Q: The target is a DUF2922 domain-containing protein from Eubacteriales.

Target sequence: MVEKSLVMGFENELGKKVNVSVKDVIDEVTSDKANEIMDLIVSKKVFKTDGGFLVKKVSCGIVTKETTEISIR

Starting nanobody, numbered sequentially along the chain: QLQLVESGGGLVQPGGSLRLSCEASGFVSGIALTYWYRQAPGKQRELVAFITGDGRIEYADSVKGRFTISRDNAKNTVYLQMNSLRPEDTAIYYCVTFSRASGSYYAYWGKGTPVTVSS

A: All the structures and outcomes here are computed predictions, plausible but never measured.

Q: The first round puts tryptophan in place of the binder's Arg56, a CDR2 residue that hydrogen-bonds to the backbone of target Lys44. Is the predicted association less stable?

A: Yes, less stable, so the starting design remains the reference. The variant has no reliable pose, though losing that hydrogen bond may contribute.

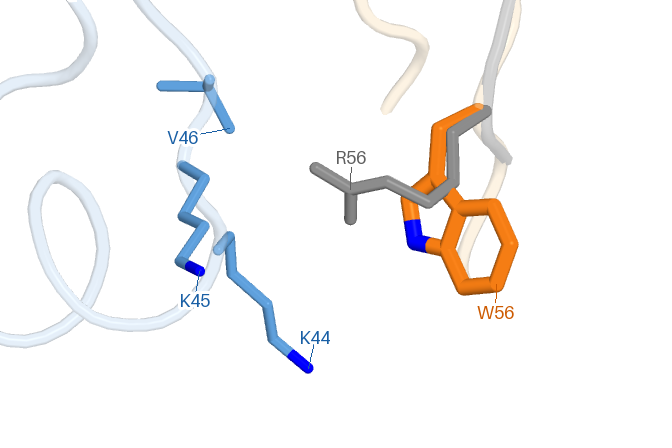
Tryptophan (orange) in place of binder Arg56 (gray), overlaid on the earlier pose beside target Lys44, Lys45 and Val46 (blue). Each close-up shows one of several predicted models, with close polar atoms joined by dashes; the text goes by what most predictions agree on, which may be fewer bonds.

Q: Next come isoleucine in place of CDR1's Leu33, which touches target Val46 and Phe47, and phenylalanine in place of CDR3's Tyr105, which lies against target Val18, Val20, Phe47 and Thr49. Would this pair improve our hit?

A: No, it is predicted to be a lateral change, and the reference stays. The pose is too uncertain to say why.

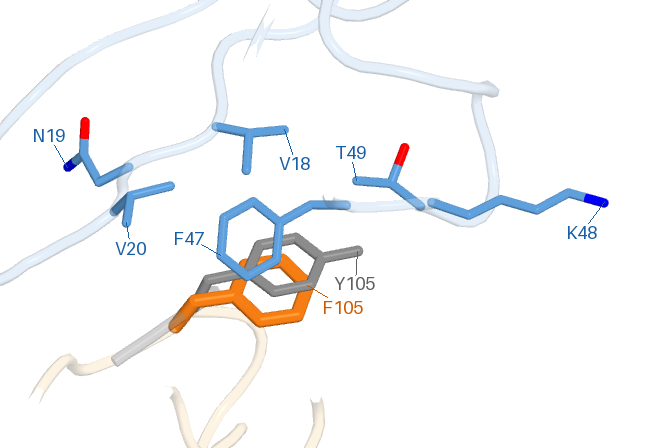
Phenylalanine in place of binder Tyr105, near target Val18, Val20, Phe47 and Thr49.

Q: A quick check on valine in place of CDR1's Ala32, which only grazes target Phe47: gain, loss or wash?

A: A large predicted gain, and this becomes the reference. Valine rests against Phe47, probably filling hydrophobic space that alanine leaves open. Contacts shift elsewhere too, with binder Arg45 reaching target Lys33 and Glu36.

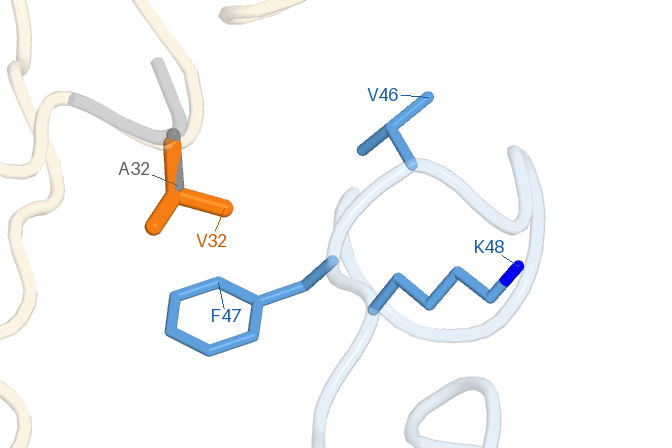
Valine in place of binder Ala32, near target Val46, Phe47 and Lys48.

Q: CDR3's Phe98 touches target Val20, Ile37, Ile41 and Phe47. Does the nanobody bind better with leucine in its place?

A: Yes, predicted binding is better, and the mutation carries forward. Leucine keeps only Ile41 and Phe47, so a smaller, more flexible side chain may fit this hydrophobic patch more comfortably.

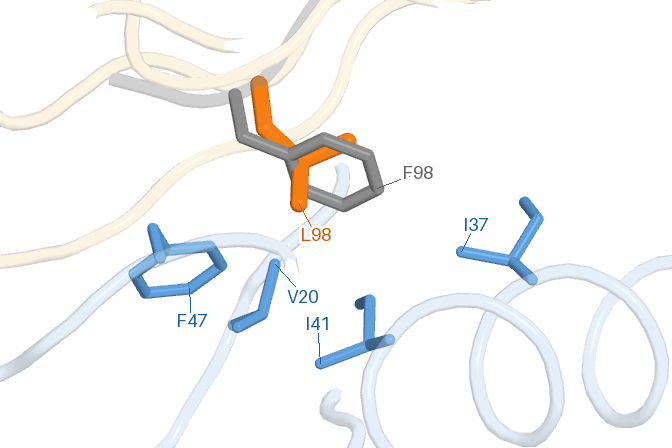
Leucine in place of binder Phe98, near target Val20, Ile37, Ile41 and Phe47.

Q: Does tryptophan in place of CDR1's Tyr35, which rests on target Leu40, destabilize the association?

A: Yes, the modelled association is far less stable, so tyrosine stays. Tryptophan touches target Ile37 as well as Leu40, but binder Thr52 loses target Val46. The larger ring may disturb the fit nearby.

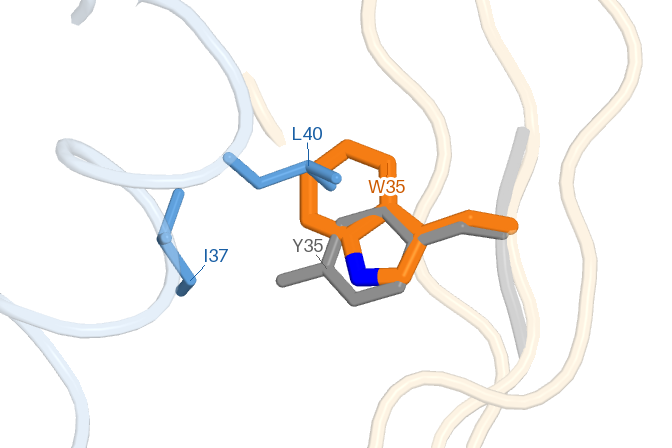
Tryptophan in place of binder Tyr35, near target Ile37 and Leu40.

Q: CDR3's Arg100 forms a salt bridge with target Asp50. Would tyrosine in its place improve on the reference?

A: No, a large setback is predicted. The uncharged tyrosine finds no steady partner, and binder Arg56 and Glu58 lose their bonds to target Lys44. Removing the positive charge opposite Asp50 is a likely cause.

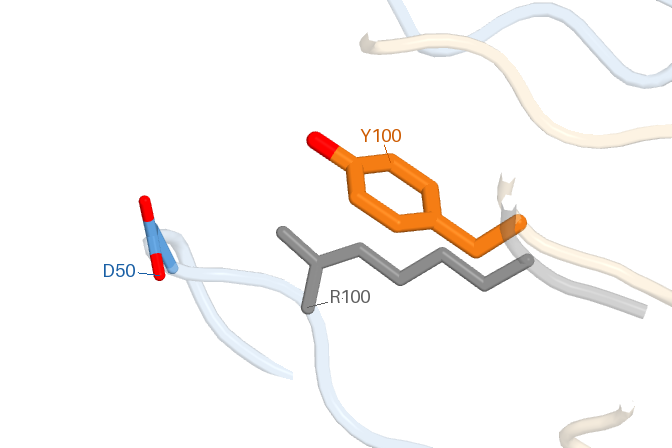
Tyrosine in place of binder Arg100, with target Asp50.

Q: In CDR3, take leucine in place of Val96, which brushes target Ile37, and asparagine in place of Ala107, whose backbone pairs with target Ser21. Gain, loss or wash?

A: A heavy predicted loss, with no dependable pose. Crowding or a polar group in hydrophobic surroundings could be responsible, but neither mutation can be singled out.

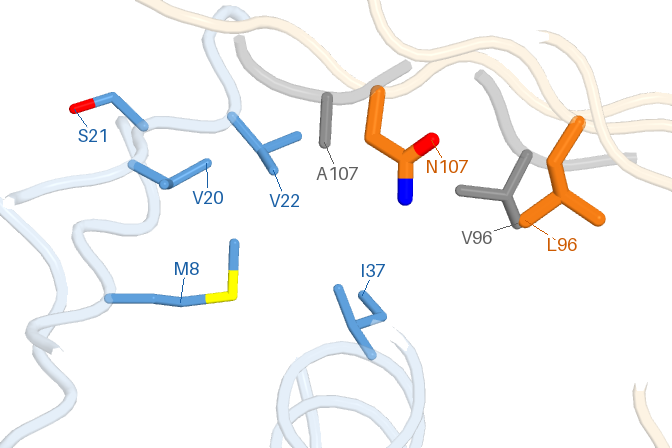
Leucine and asparagine in place of binder Val96 and Ala107, near target Val20, Ser21, Val22 and Ile37.

Q: Binder Leu98 touches target Ile41 and Phe47, while binder Tyr105 covers target Val18, Val20, Phe47 and Thr49. Is binding better with alanine in place of Leu98 and phenylalanine in place of Tyr105?

A: No, it is predicted to be far worse. Phenylalanine keeps tyrosine's packing, but alanine loses Ile41, the pose shifts, and binder Val32 and Tyr35 lose their packing. An unfilled space at position 98 is plausible, although the pair does not isolate it.

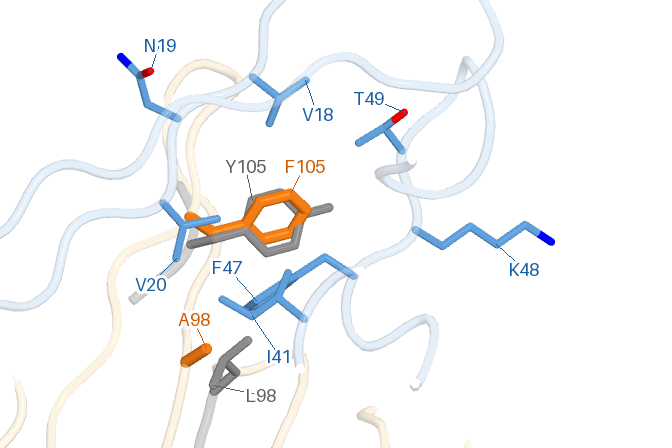
Alanine and phenylalanine in place of binder Leu98 and Tyr105, near target Val18, Val20, Ile41 and Phe47.

Q: Consider tyrosine in place of binder Val32, which sits on target Phe47, with glutamate in place of CDR3's Tyr106, which lies on target Ser21 and Lys23. Is the association less stable?

A: Yes, far less stable in the prediction. No trustworthy pose emerges, so contacts cannot explain the result.

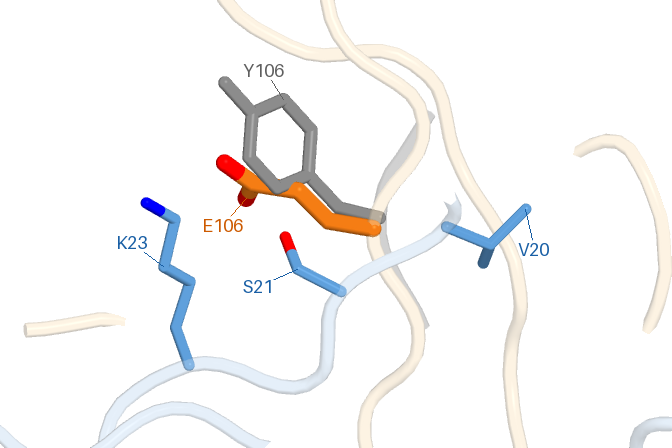
Glutamate in place of binder Tyr106, near target Val20, Ser21 and Lys23.

Q: Would glycine in place of binder Ala107, the backbone partner of target Ser21, improve our hit?

A: No, it is a predicted setback. The backbone hydrogen bond survives, but binder Tyr106 comes away from target Ser21 and Lys23. Glycine's flexibility may loosen this stretch of CDR3.

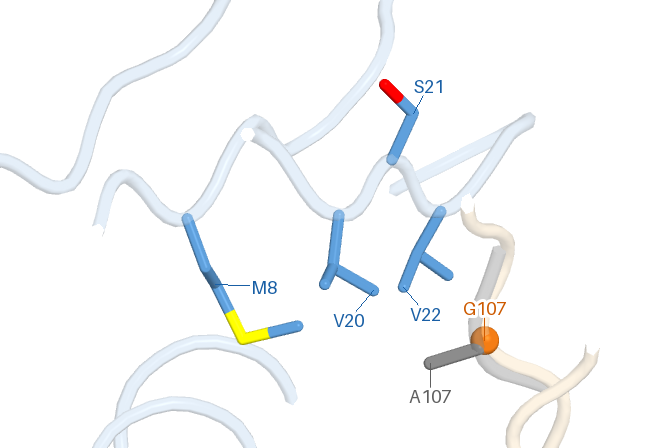
Glycine in place of binder Ala107, near target Met8, Val20, Ser21 and Val22.

Q: How about lysine in place of binder Arg100, the salt-bridge partner of target Asp50: gain, loss or wash?

A: A predicted wash, so arginine stays. Lysine only skims Asp50, yet avoids the setback seen with tyrosine. Positive charge here may matter more than a tight salt bridge.

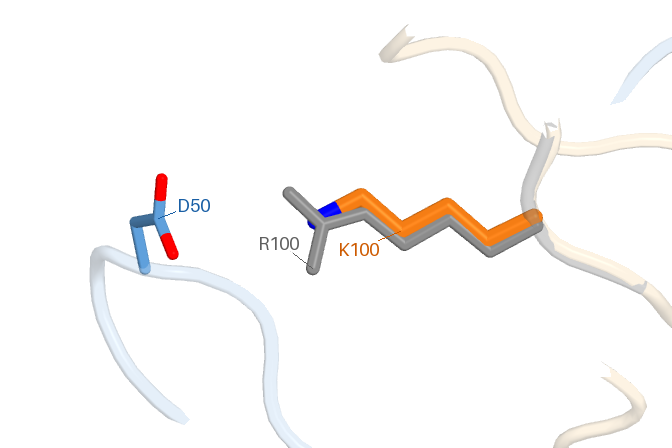
Lysine in place of binder Arg100, with target Asp50.

Q: CDR2's Phe50 leans on target Leu40 and Lys44. Is binding better with glutamine in its place?

A: No, computed binding is worse. Glutamine hydrogen-bonds to Lys44 and binder Tyr37 gains contacts, but binder Arg45, Thr52 and Arg56 each lose one of their partners. The new polar bonds apparently fail to make up for the lost packing.

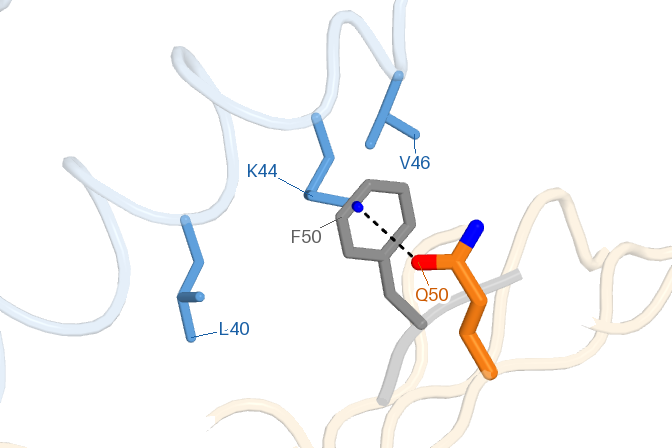
Glutamine in place of binder Phe50, near target Leu40, Lys44 and Val46.

Q: Now take tyrosine in place of binder Leu33, which touches target Val46, and tryptophan in place of binder Tyr105, on the target patch around Val20 and Phe47. Does the association become less stable?

A: Yes, predicted stability falls sharply. Both side chains grow, so crowding is possible, but without a credible pose that is a guess.

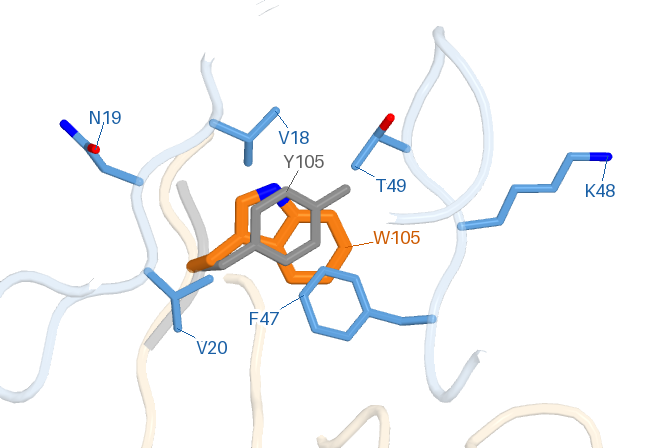
Tryptophan in place of binder Tyr105, near target Val18, Val20, Phe47 and Thr49.

Q: Would leucine in place of binder Phe50, against target Leu40 and Lys44, improve on the reference?

A: No, the prediction is a sideways move, and phenylalanine stays. Leucine gives up Leu40 but still lies along Lys44. Set beside glutamine, this suggests that hydrophobic character matters more than the ring.

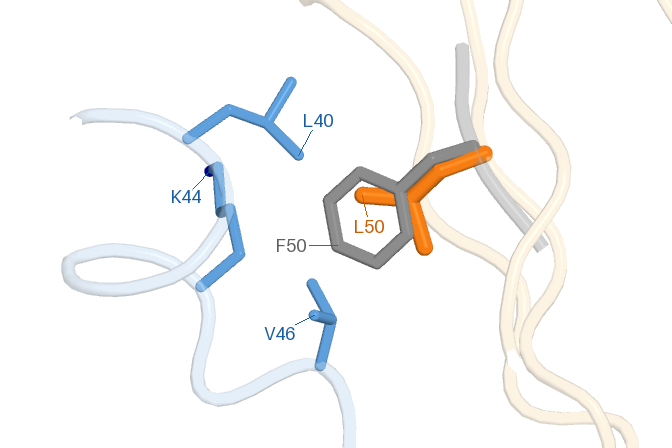
Leucine in place of binder Phe50, near target Leu40, Lys44 and Val46.

Q: Methionine in place of binder Ala107, backbone-bonded to target Ser21: gain, loss or wash?

A: A wash in the model, so alanine stays. Methionine keeps the bond and reaches target Met8, Val20, Val22 and Ile37, while binder Leu98 loses target Ile41. The changes in packing may cancel out.

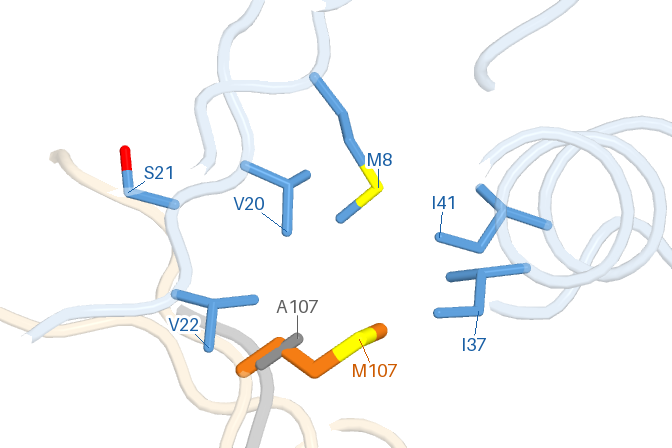
Methionine in place of binder Ala107, near target Met8, Val20, Val22 and Ile37.

Q: Does the nanobody bind better with methionine in place of its Tyr35, which contacts target Leu40?

A: No, predicted binding is much worse. Methionine contacts target Ile37 instead, and binder Thr52, Arg56 and Glu58 lose their hold around target Lys44 and Val46. Tyrosine may help keep CDR2 seated.

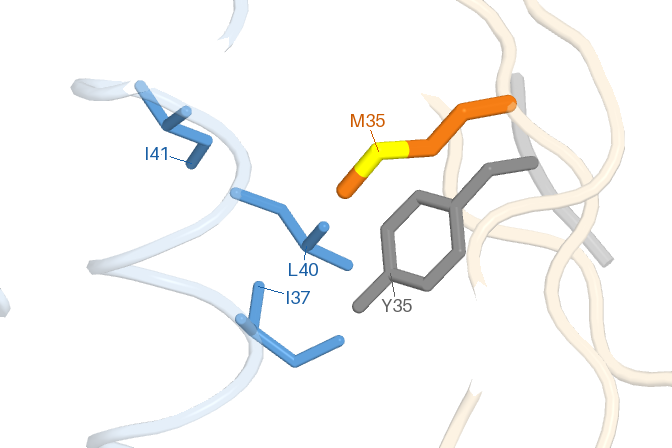
Methionine in place of binder Tyr35, near target Ile37, Leu40 and Ile41.

Q: What about phenylalanine in place of binder Tyr35, on target Leu40, with valine in place of binder Tyr106, on target Ser21 and Lys23? Is the association less stable?

A: Yes, it is expected to be less stable. Phenylalanine only brushes target Ile37 and Leu40, valine keeps just Lys23, and the same CDR2 contacts vanish as with methionine. Tyr35's hydroxyl may matter, but either mutation could contribute.

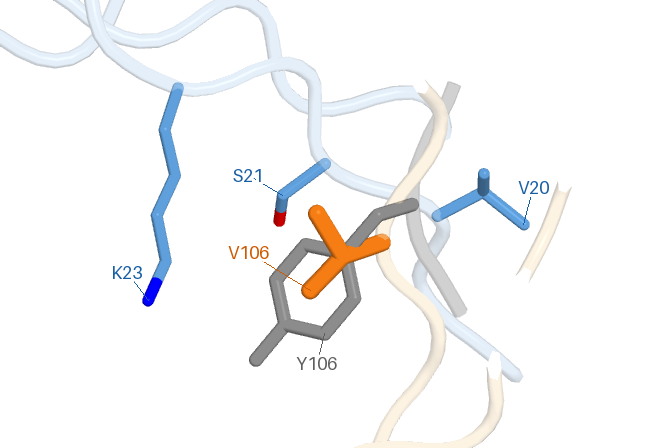
Valine in place of binder Tyr106, near target Val20, Ser21 and Lys23.

Q: Binder Leu33 touches target Val46, and binder Leu98 touches target Ile41 and Phe47. Would phenylalanine in place of Leu33 and isoleucine in place of Leu98 improve our hit?

A: Yes, a predicted improvement, and it becomes the reference. Both positions keep their partners, while phenylalanine adds target Leu40 and isoleucine adds target Val20. Fuller hydrophobic packing probably helps, though the credit belongs to the pair.

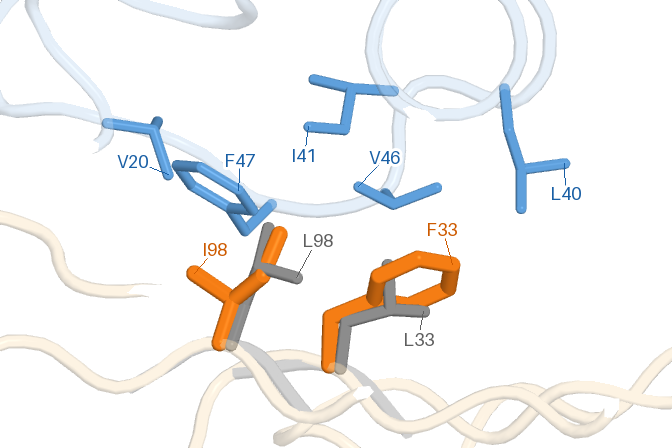
Phenylalanine and isoleucine in place of binder Leu33 and Leu98, near target Val20, Leu40, Ile41, Val46 and Phe47.

Q: Which design is best overall?

A: That one, carrying Val32, Phe33 and Ile98. It is predicted to be far better than the start, with a confidently modelled interface.

Final sequence: QLQLVESGGGLVQPGGSLRLSCEASGFVSGIVFTYWYRQAPGKQRELVAFITGDGRIEYADSVKGRFTISRDNAKNTVYLQMNSLRPEDTAIYYCVTISRASGSYYAYWGKGTPVTVSS

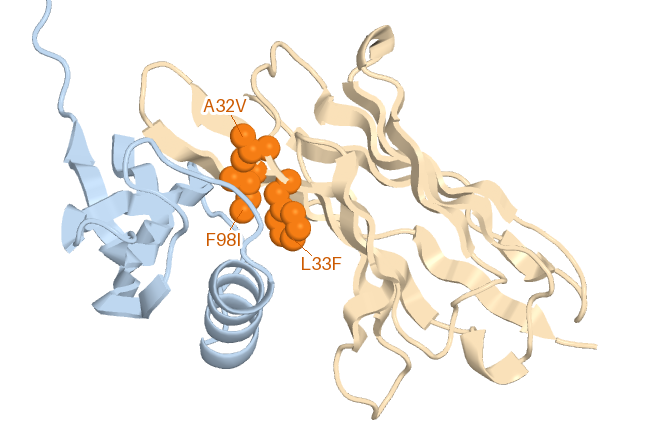
The final complex, with the target pale blue, the binder pale orange and the changed side chains as orange spheres.

Q: What does this target want from a binder?

A: The predictions favor well-fitted hydrophobic side chains over target Val20, Leu40, Ile41, Val46 and Phe47. On the binder, that means valine at 32, phenylalanine at 33 together with isoleucine at 98, tyrosine at 35, and phenylalanine or leucine at 50. Binder Tyr105 and Tyr106 cover the target strand around Ser21, which pairs with the backbone of binder residues 105 and 107. Alanine is enough at 107.

Around that core, they favor a positive charge at binder position 100 facing target Asp50, and binder Arg56 and Glu58 holding target Lys44. The framework joins in, with Arg45 on target Glu36 and Trp109 on target Val22 and Ile37.

They disfavor replacing binder Tyr35, and putting glutamine at 50, tryptophan at 56, tyrosine at 100 or glycine at 107. Alanine at 98 and bulkier residues such as tyrosine at 32 or tryptophan at 105 are suspect, though each appears only in a pair. Extra contacts alone do not ensure better predicted binding, especially when they displace existing ones.